# Reading a nanobody interface on a pilus biogenesis protein

The starting design was a 116-residue nanobody (VHH) directed at a type 4 pilus biogenesis protein from Neisseriaceae. Every structure and binding outcome here was predicted, and none was measured.

Target sequence: MMTTPDAPAKTLFLKIEDQAMLYHCYMPFLTHGGLFVPTEDLPDLGDEVFLSVEIGGENHVLPVRAAWINPARTSAQRPRGVGLAFGTQEACQKLKSLIEAELGNDIRSDRLTFTL

Starting nanobody: QVQLQESGGGLVQPGGSLRLSCAASGDISLFEIMGWYRQSPGKQRELVATIVRSGYLYHVYSVKGRFTISRENAKNAWYLQMNSLKPEDTGVYYCHALDEEFNVSWGQGTQVTVSS

The two are predicted to dock like this:
Amino acid sequence: MMTTPDAPAKTLFLKIEDQAMLYHCYMPFLTHGGLFVPTEDLPDLGDEVFLSVEIGGENHVLPVRAAWINPARTSAQRPRGVGLAFGTQEACQKLKSLIEAELGNDIRSDRLTFTL
Amino acid sequence: QVQLQESGGGLVQPGGSLRLSCAASGDISLFEIMGWYRQSPGKQRELVATIVRSGYLYHVYSVKGRFTISRENAKNAWYLQMNSLKPEDTGVYYCHALDEEFNVSWGQGTQVTVSS
Repeated sequence: MMTTPDAPAKTLFLKIEDQAMLYHCYMPFLTHGGLFVPTEDLPDLGDEVFLSVEIGGENHVLPVRAAWINPARTSAQRPRGVGLAFGTQEACQKLKSLIEAELGNDIRSDRLTFTL
Repeated sequence: QVQLQESGGGLVQPGGSLRLSCAASGDISLFEIMGWYRQSPGKQRELVATIVRSGYLYHVYSVKGRFTISRENAKNAWYLQMNSLKPEDTGVYYCHALDEEFNVSWGQGTQVTVSS
């Protein structure tokens, strides 16, 4: 009999090297925010996973949910990967605040991202 | 748990039109993401179109200009208008939603067959 995991088994890794990448990966259209991770190994929508993300030399590990799937690269601005929704946990909301402070007015930009 | 039910599938000739409907048992104005996926025989389920809570729309390139997603919050429903249908559009179409807490709901699917 196959055992069911008690907690998320998968961790996805993202290194945000500059503000342009932060802009492309950030998902402001989600109520609690989110980050897109380019990856070949896609979870299912709704899966709970951990995100380990490095921004500005600081690492953040937080529980997230798969909310968006780009199943194949459709353009340079639509890489294959998964959009990960932040929850209401303190670690997630602290990171959301940090990202939005860094992006400033860009969170309202109509320039393309990796999702919208 | 929100229940989703698709309708509007069927058999249609190339160049024809169909309108798919997704009825939800919950208040869709609270949903973060509402959308349509499809699965062709022997292929993975793929994103077709999405509408986010704010109303912003996304259509994959292969259907852009032919398919249009829309919603009616008052009826707790969203739709996929499919025009200029091609044999490669054949598949099972699933509506899906992520609610405010990012729980995933899927419909059972509706068959769309495009053949002469």

Numbering runs sequentially along each chain, without an antibody scheme. Residues belong to the nanobody unless marked as the target's.

In CDR1, Glu32 hydrogen-bonded to target Thr31, while Ile33 lay against target Leu30 and Ala67. In CDR2, Thr50 met target Trp68, Val52 met target Phe29 and Leu116, Arg53 hydrogen-bonded to target Thr31, and Tyr58 rested on target Trp68 and Arg78.

In CDR3, Leu98 touched target Ala67, Phe102 covered target Arg65 and Ala85, and Val104 met target Leu45 and Gly46. Framework residues Tyr37 and Trp106 also leaned on target Leu45. This nanobody served as the first working design, the best so far, on which each variant was built.

## Variant 1

The variant carrying p.Leu57Glu, p.Tyr58Trp, p.Leu98Lys and p.Phe102Ile was predicted to bind far more weakly than the working design. No reliable pose emerged. Leu57 had made no steady contact, but the other positions all touched the target. Possible costs included the lost ring over target Arg65 and Ala85 and a new positive charge near that arginine.

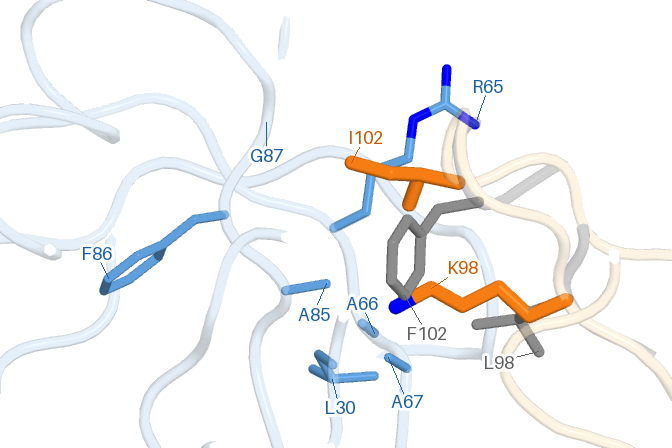
Replacements p.Phe102Ile and p.Leu98Lys laid onto the earlier pose near target Arg65, Ala67 and Ala85, with old side chains gray, new ones orange and target residues blue. The close-ups each come from a single predicted structure, whose polar contacts are dashed; the text follows the consensus of the predictions, so the two can differ.

## Variant 2

For p.Tyr56Phe with p.Phe102Glu, the prediction was much weakened binding. The complex could not be modelled with confidence. Tyr56 had no stable partner, so suspicion fell on position 102. Glutamate might pair with target Arg65, but would cover target Ala85 poorly.

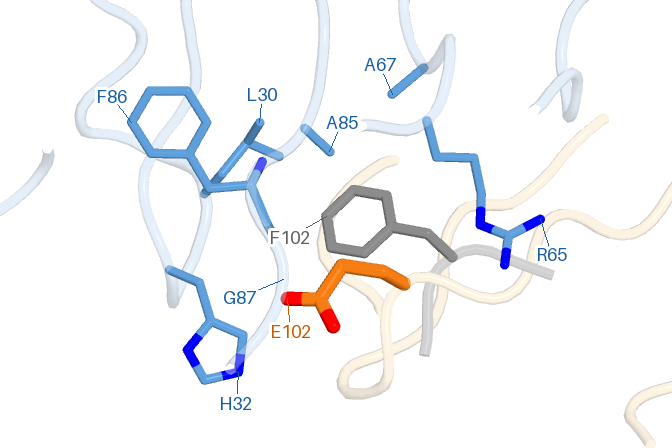
Replacement p.Phe102Glu beside target Arg65, Ala67 and Ala85.

## Variant 3

Against the working design, p.Val52Thr and p.Glu101Asp were predicted to give a poorer binder. Threonine, which has a hydroxyl in place of a valine methyl, kept target Phe29 but lost target Leu116. The shorter Asp101 gave up a faint contact with target Arg65. Ile33 traded target Ala67 for target Phe29, and Arg53 lost its hydrogen bond, suggesting a disturbance across neighboring loops.

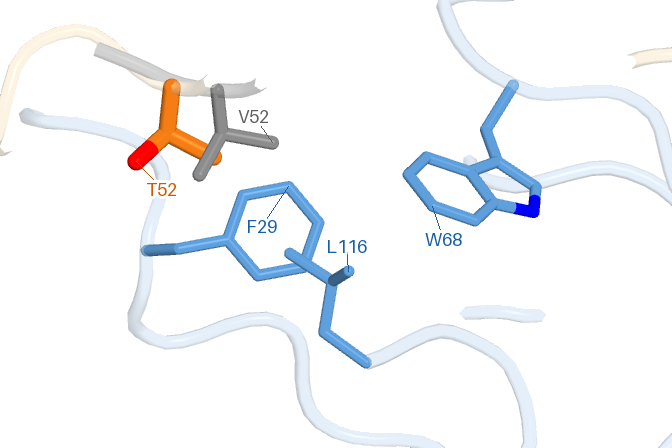
Replacement p.Val52Thr with target Phe29, Trp68 and Leu116.

## Variant 4

Predicted binding after p.Val52Glu and p.Glu101Trp was greatly reduced. There was no trustworthy pose. Burying a charge against target Phe29 and Leu116 would be costly, although the bulky tryptophan near target Arg65 could also have contributed.

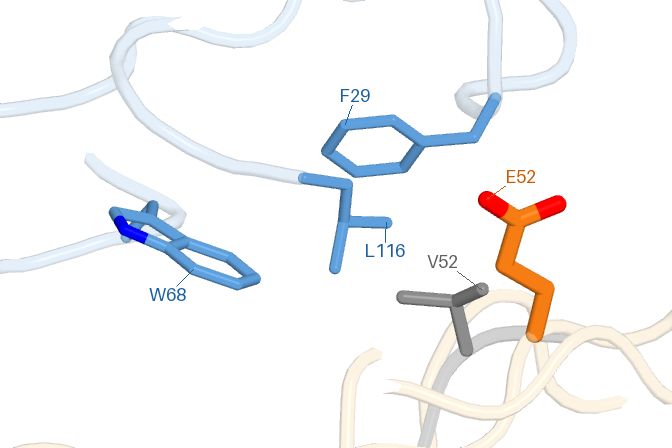
Replacement p.Val52Glu near target Phe29, Trp68 and Leu116.

## Variant 5

Modelling p.Leu98Gly, p.Glu101Ala, p.Phe102Tyr and p.Val104Ile indicated impaired binding. The placement was uncertain. These replacements altered CDR3 along its contacts with target Ala67, Arg65, Ala85 and Leu45. Glycine may have loosened the loop, but no individual cause could be identified.

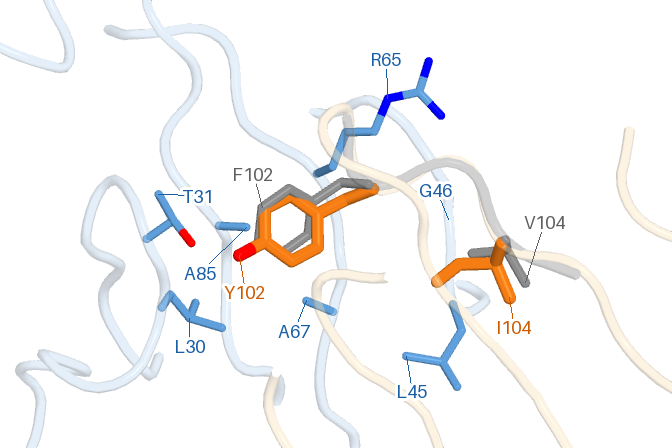
Replacements p.Phe102Tyr and p.Val104Ile with target Leu45, Gly46, Arg65 and Ala85.

## Variant 6

The p.Thr50Tyr and p.Tyr56Arg variant was predicted to be a stronger binder. Tyr50 preserved the contact with target Trp68, now using an aromatic ring. Where Tyr56 had found no steady partner, Arg56 lay against target Leu116 and hydrogen-bonded to its backbone. Arginine's long carbon stem and polar tip plausibly suited both roles. Both replacements entered the working design.

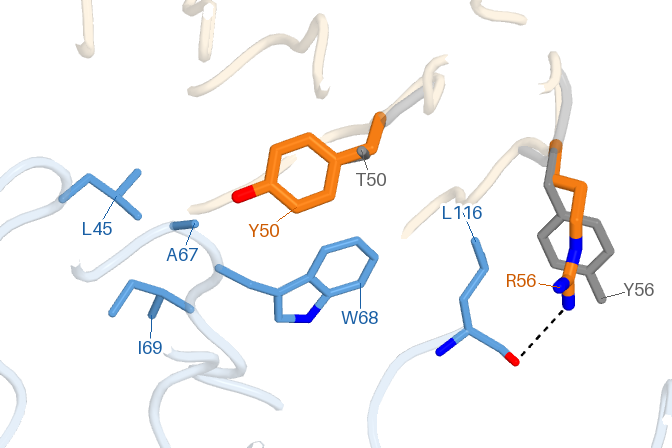
Replacements p.Thr50Tyr and p.Tyr56Arg with target Trp68, Ile69 and Leu116.

## Variant 7

For p.Glu32Ser with p.Ile33Leu, the computed result was much weaker binding. No dependable pose was found. Serine may have been too short to reproduce the hydrogen bonding to target Thr31, and leucine's different branching may have fitted target Leu30 and Ala67 less well.

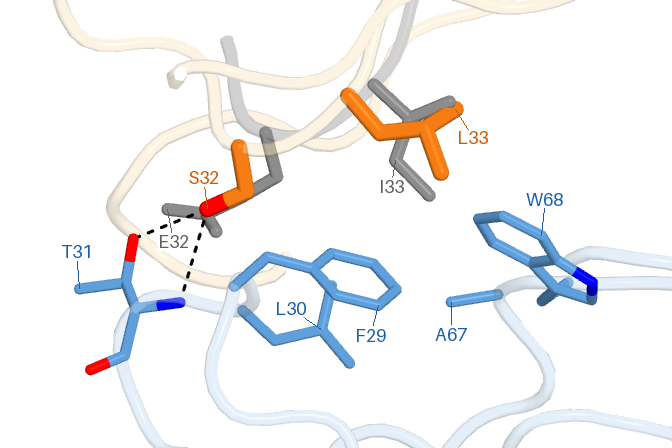
Replacements p.Glu32Ser and p.Ile33Leu near target Leu30, Thr31 and Ala67.

## Variant 8

Together, p.Glu32Arg, p.Ile33Thr, p.Arg56Phe and p.Val104Tyr were predicted to leave a far poorer binder. Its position on the target was unresolved. The replacements reversed the charge facing target Thr31, added polarity beside target Leu30, removed the hydrogen-bond donor to target Leu116 and added bulk at target Leu45 and Gly46. Any of these could have mattered.

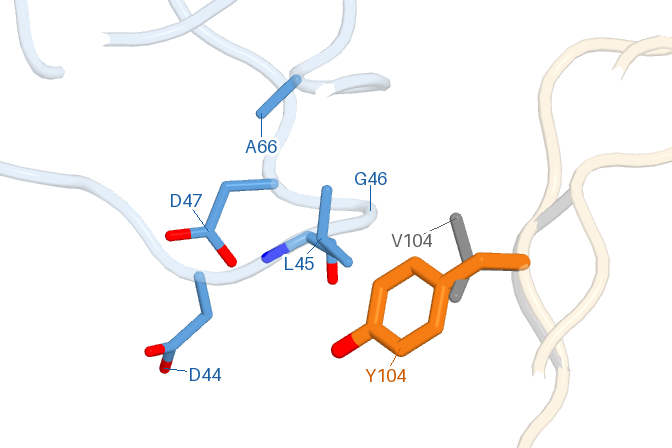
Replacement p.Val104Tyr laid onto the earlier pose near target Leu45 and Gly46.

## Variant 9

After p.Arg53Tyr and p.Tyr58Asp, expected binding fell sharply. The model offered no reliable arrangement. Arg53 had hydrogen-bonded to target Thr31, and Tyr58 had rested on target Arg78. Aspartate offered that arginine a complementary charge, but probably could not replace the ring's reach and broad surface.

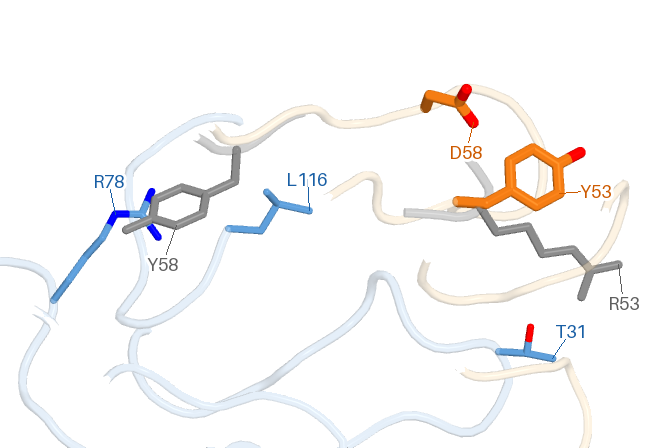
Replacements p.Tyr58Asp and p.Arg53Tyr laid onto the earlier pose with target Thr31, Arg78 and Leu116.

## Variant 10

Modelling p.Ser54Asn and p.Leu57Val indicated greatly improved binding. Asn54 brushed target Phe29, where serine had made no steady contact, and Val57 grazed target Leu116 as leucine had. Tyr50 gained a hydrogen bond to the backbone of target Ile69. These modest changes did not fully explain the gain, though CDR2 may have settled into a better shape. Both replacements were carried forward.

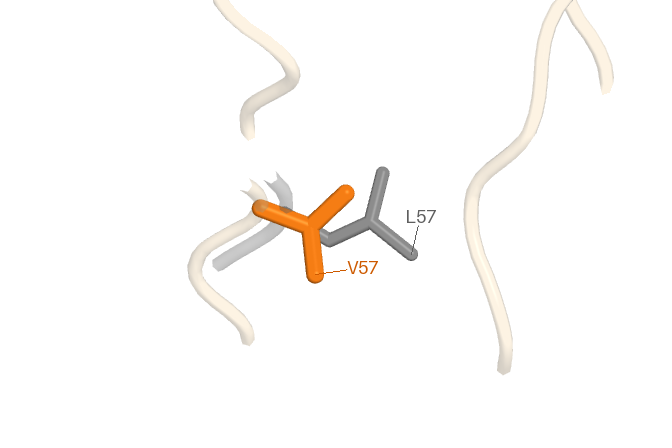
Replacement p.Leu57Val, with no target residue close enough to be drawn.

## Variant 11

The p.Leu98Arg and p.Phe102Pro variant was predicted to bind far more weakly. It had no convincing pose. Phe102 had lain against target His32 and Ala85, with its backbone hydrogen-bonded to target Arg65. Proline lacks both the aromatic ring and the backbone NH. Arg98 might also have been repelled by target Arg65, which Leu98 had only grazed.

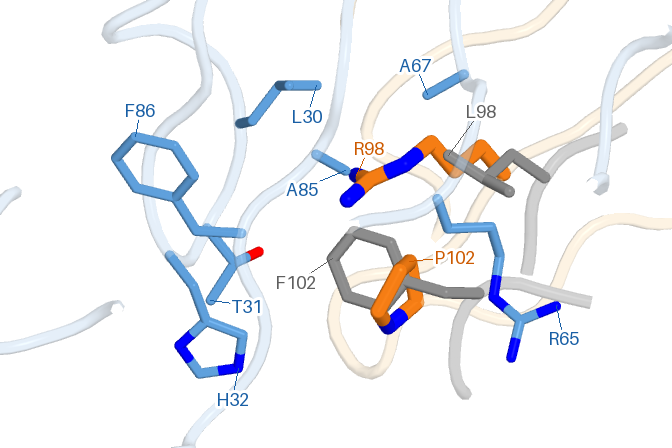
Replacements p.Phe102Pro and p.Leu98Arg near target His32, Arg65, Ala67 and Ala85.

## Variant 12

For p.Tyr50Trp, p.Leu98Gly, p.Phe102His and p.Asn103Arg, the prediction was severely weakened binding. The pose remained uncertain. Tryptophan removed the hydroxyl available to target Ile69, glycine made CDR3 more flexible, and histidine offered target Ala85 a smaller, more polar ring. Arg103 added positive charge where asparagine had brushed target Arg65. Their effects could not be separated.

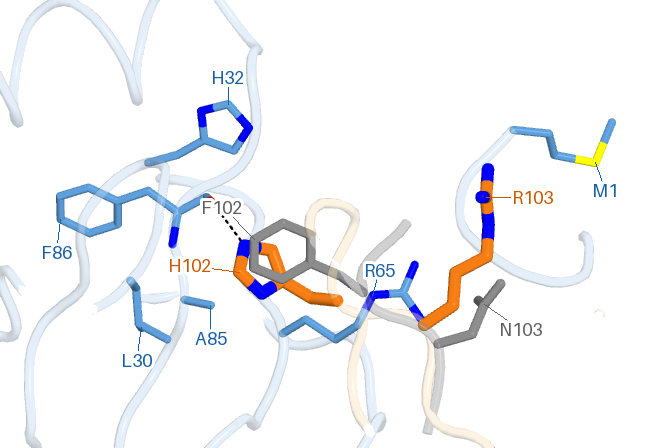
Replacements p.Phe102His and p.Asn103Arg with target His32, Arg65 and Ala85.

## Variant 13

The pair p.Tyr50Leu and p.Arg53Tyr was predicted to make a much poorer binder. No placement was credible. Leucine's side chain could not hydrogen-bond to target Ile69, and tyrosine displaced the arginine bonded to target Thr31. Tyr53 had also appeared in variant 9, making it suspect, although it was never tested alone.

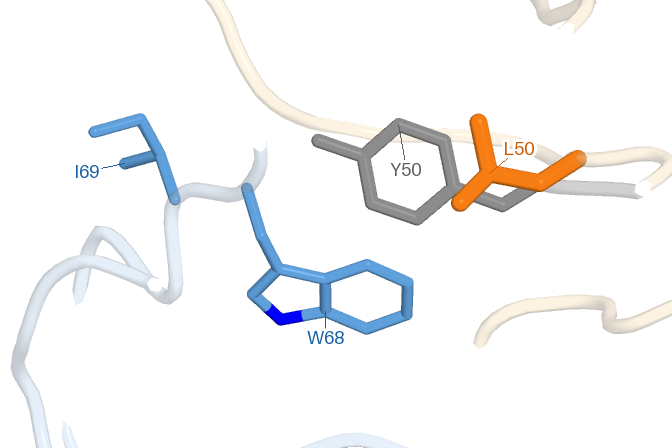
Replacement p.Tyr50Leu beside target Trp68 and Ile69.

## Variant 14

Computed binding after p.Tyr58Val and p.Phe102Asp dropped steeply. The complex was not confidently modelled. Short side chains replaced the rings that had covered target Trp68 and Arg78 on one side and target His32 and Ala85 on the other, probably leaving both patches underfilled.

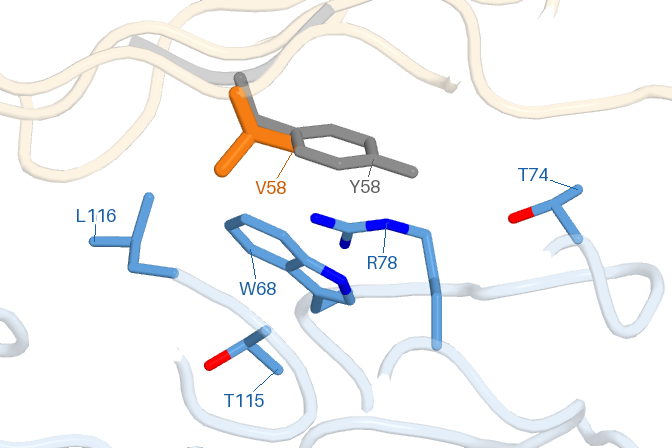
Replacement p.Tyr58Val near target Trp68, Arg78 and Leu116.

## Variant 15

Modelling p.Glu32Asn and p.Tyr58Trp indicated severely impaired binding. Asn32 kept the hydrogen bonding to target Thr31 but lost the packing against it. Trp58 retained target Trp68 and Arg78, reached target Leu116 and hydrogen-bonded to the backbone of target Thr115. Meanwhile, Arg56 lost its hydrogen bond to target Leu116. New contacts thus did not guarantee a better prediction, and the losses did not obviously explain so large a decline.

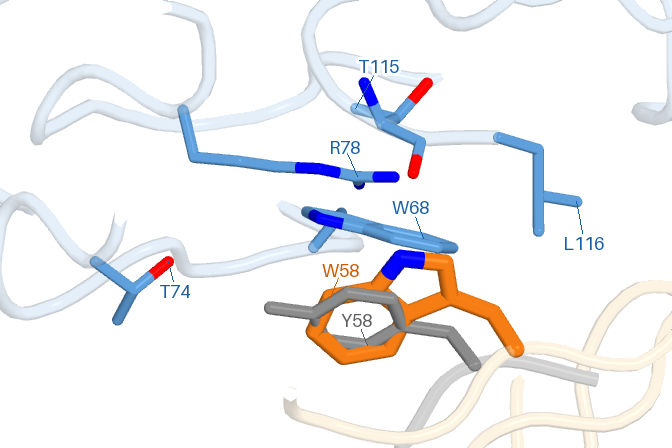
Replacement p.Tyr58Trp with target Trp68, Arg78, Thr115 and Leu116.

## Variant 16

The variant with p.Glu32Gln, p.Arg56Asn, p.Leu98Arg and p.Asn103His was predicted to be far weaker. It lacked a reliable pose. Glutamine removed the charge facing target Thr31, and asparagine shortened the reach toward target Leu116. Positions 98 and 103 had both grazed target Arg65, so charge repulsion from Arg98 was again a possibility.

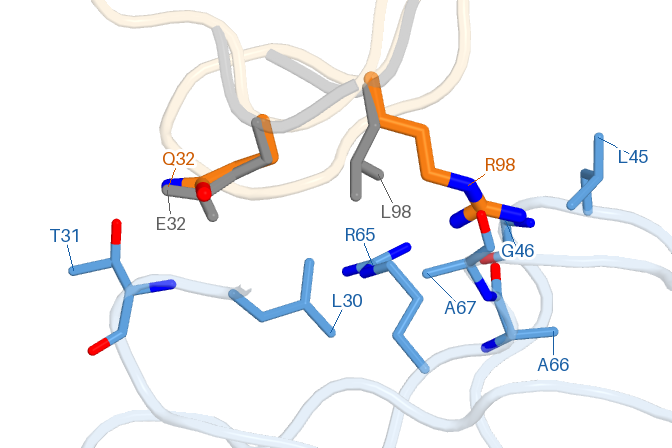
Replacements p.Leu98Arg and p.Glu32Gln laid onto the earlier pose near target Thr31, Arg65 and Ala67.

## Variant 17

For p.Tyr50Thr, p.Arg53Lys, p.Arg56Leu and p.Leu98Ser, the prediction was improved binding. Thr50 and Leu56 still met target Trp68 and Leu116, respectively, but the hydrogen bonds from these positions disappeared. Lys53 only skimmed target Thr31, and Ser98 made no steady contact.

The gains lay elsewhere in CDR3. The Glu101 backbone hydrogen-bonded to target Arg65, while Phe102 left target His32 and gained packing against target Leu30 and Arg65. The smaller Ser98 may have let the loop settle, though no variant isolated it. All four replacements joined the working design.

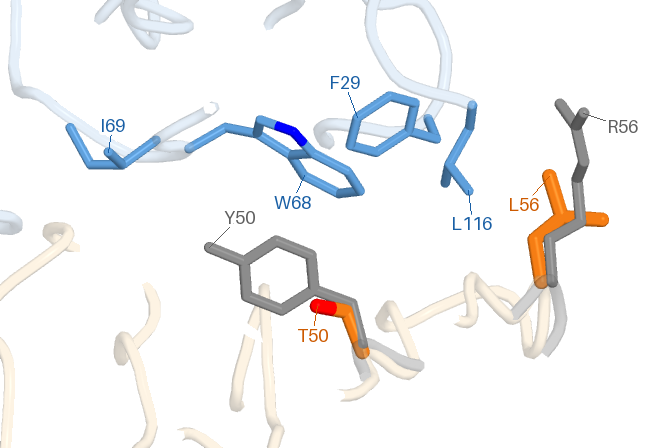
Replacements p.Tyr50Thr and p.Arg56Leu with target Phe29, Trp68, Ile69 and Leu116.

## Variant 18

Against the working design, p.Glu32Asn and p.Leu56Ile were predicted to yield a far poorer binder. No dependable pose emerged. As in variant 15, shortening Glu32 may have weakened its hold on target Thr31. Isoleucine, branched closer to the backbone, might also have fitted target Leu116 less well.

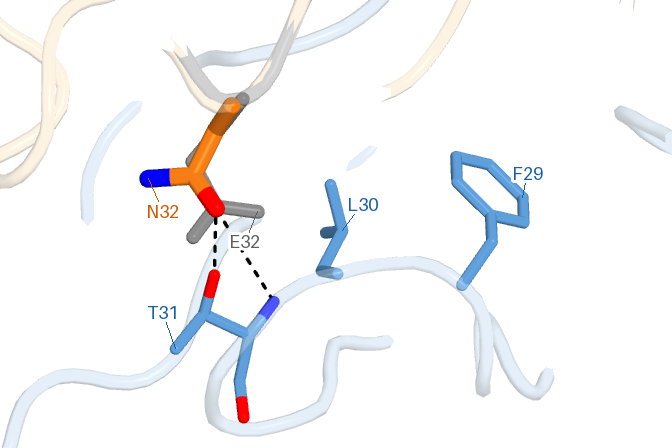
Replacement p.Glu32Asn near target Phe29, Leu30 and Thr31.

## Variant 19

Predicted binding after p.Leu30Glu, p.Asn54Ser, p.Leu56Tyr and p.Phe102Tyr was reduced. Nanobody position 30 stayed without a steady partner. Ser54 lost the light touch on target Phe29, and Tyr56 merely grazed target Leu116. Tyr102 preserved the packing on target Leu30, Arg65, Ala67 and Ala85, but lost the backbone hydrogen bond to target Arg65. Several small losses may have added up.

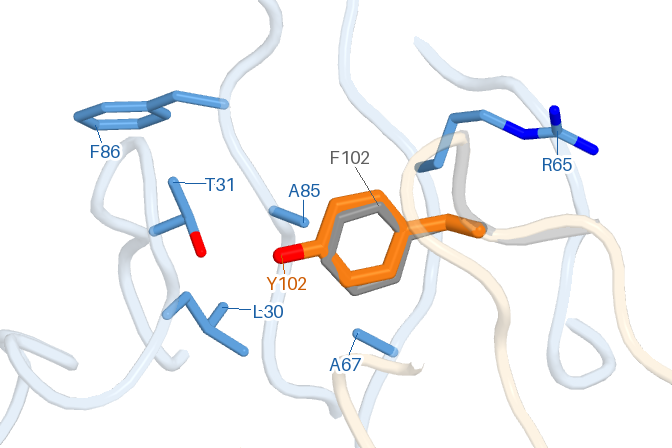
Replacement p.Phe102Tyr with target Leu30, Arg65, Ala67 and Ala85.

## The final design

Variant 17 was the best overall, with a confidently modelled interface and far better predicted binding than the start. It carried p.Arg53Lys, p.Ser54Asn, p.Tyr56Leu, p.Leu57Val and p.Leu98Ser, while position 50 had returned to threonine.

Final nanobody: QVQLQESGGGLVQPGGSLRLSCAASGDISLFEIMGWYRQSPGKQRELVATIVKNGLVYHVYSVKGRFTISRENAKNAWYLQMNSLKPEDTGVYYCHASDEEFNVSWGQGTQVTVSS

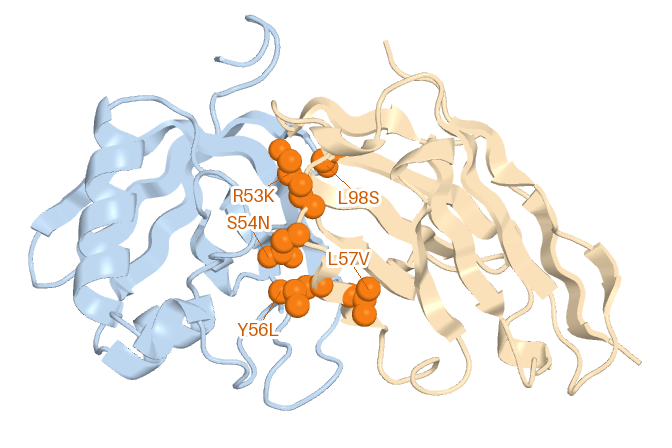
The final complex, with the target pale blue, the nanobody pale orange and side chains differing from the start as orange spheres.

## What this target wants

The predictions favored aromatic and aliphatic packing, edged by hydrogen bonds. Phe102 covered target Leu30, Arg65, Ala67 and Ala85, while the backbones of Glu101 and Phe102, along with Asn103, hydrogen-bonded to target Arg65. Tyr58 spanned target Trp68, Arg78 and Leu116, and Glu32 held target Thr31. Every variant that altered position 32, 58 or 102 fared worse.

Nonpolar side chains suited the remaining patches: Ile33 at target Leu30 and Ala67, Val52 at target Phe29 and Leu116, and Tyr37, Val104 and Trp106 around target Leu45. There was more latitude elsewhere, since improved designs held threonine or tyrosine at 50, arginine or lysine at 53, arginine or leucine at 56, and leucine or serine at 98. Asn54 and Val57 were favored as a pair despite little direct contact.

The predictions argued against losing the rings at 58 and 102, shortening Glu32, making position 52 polar, and placing tyrosine at 53 or glycine or a positive charge at 98. Because replacements always came in groups, these preferences remain inferences about individual positions.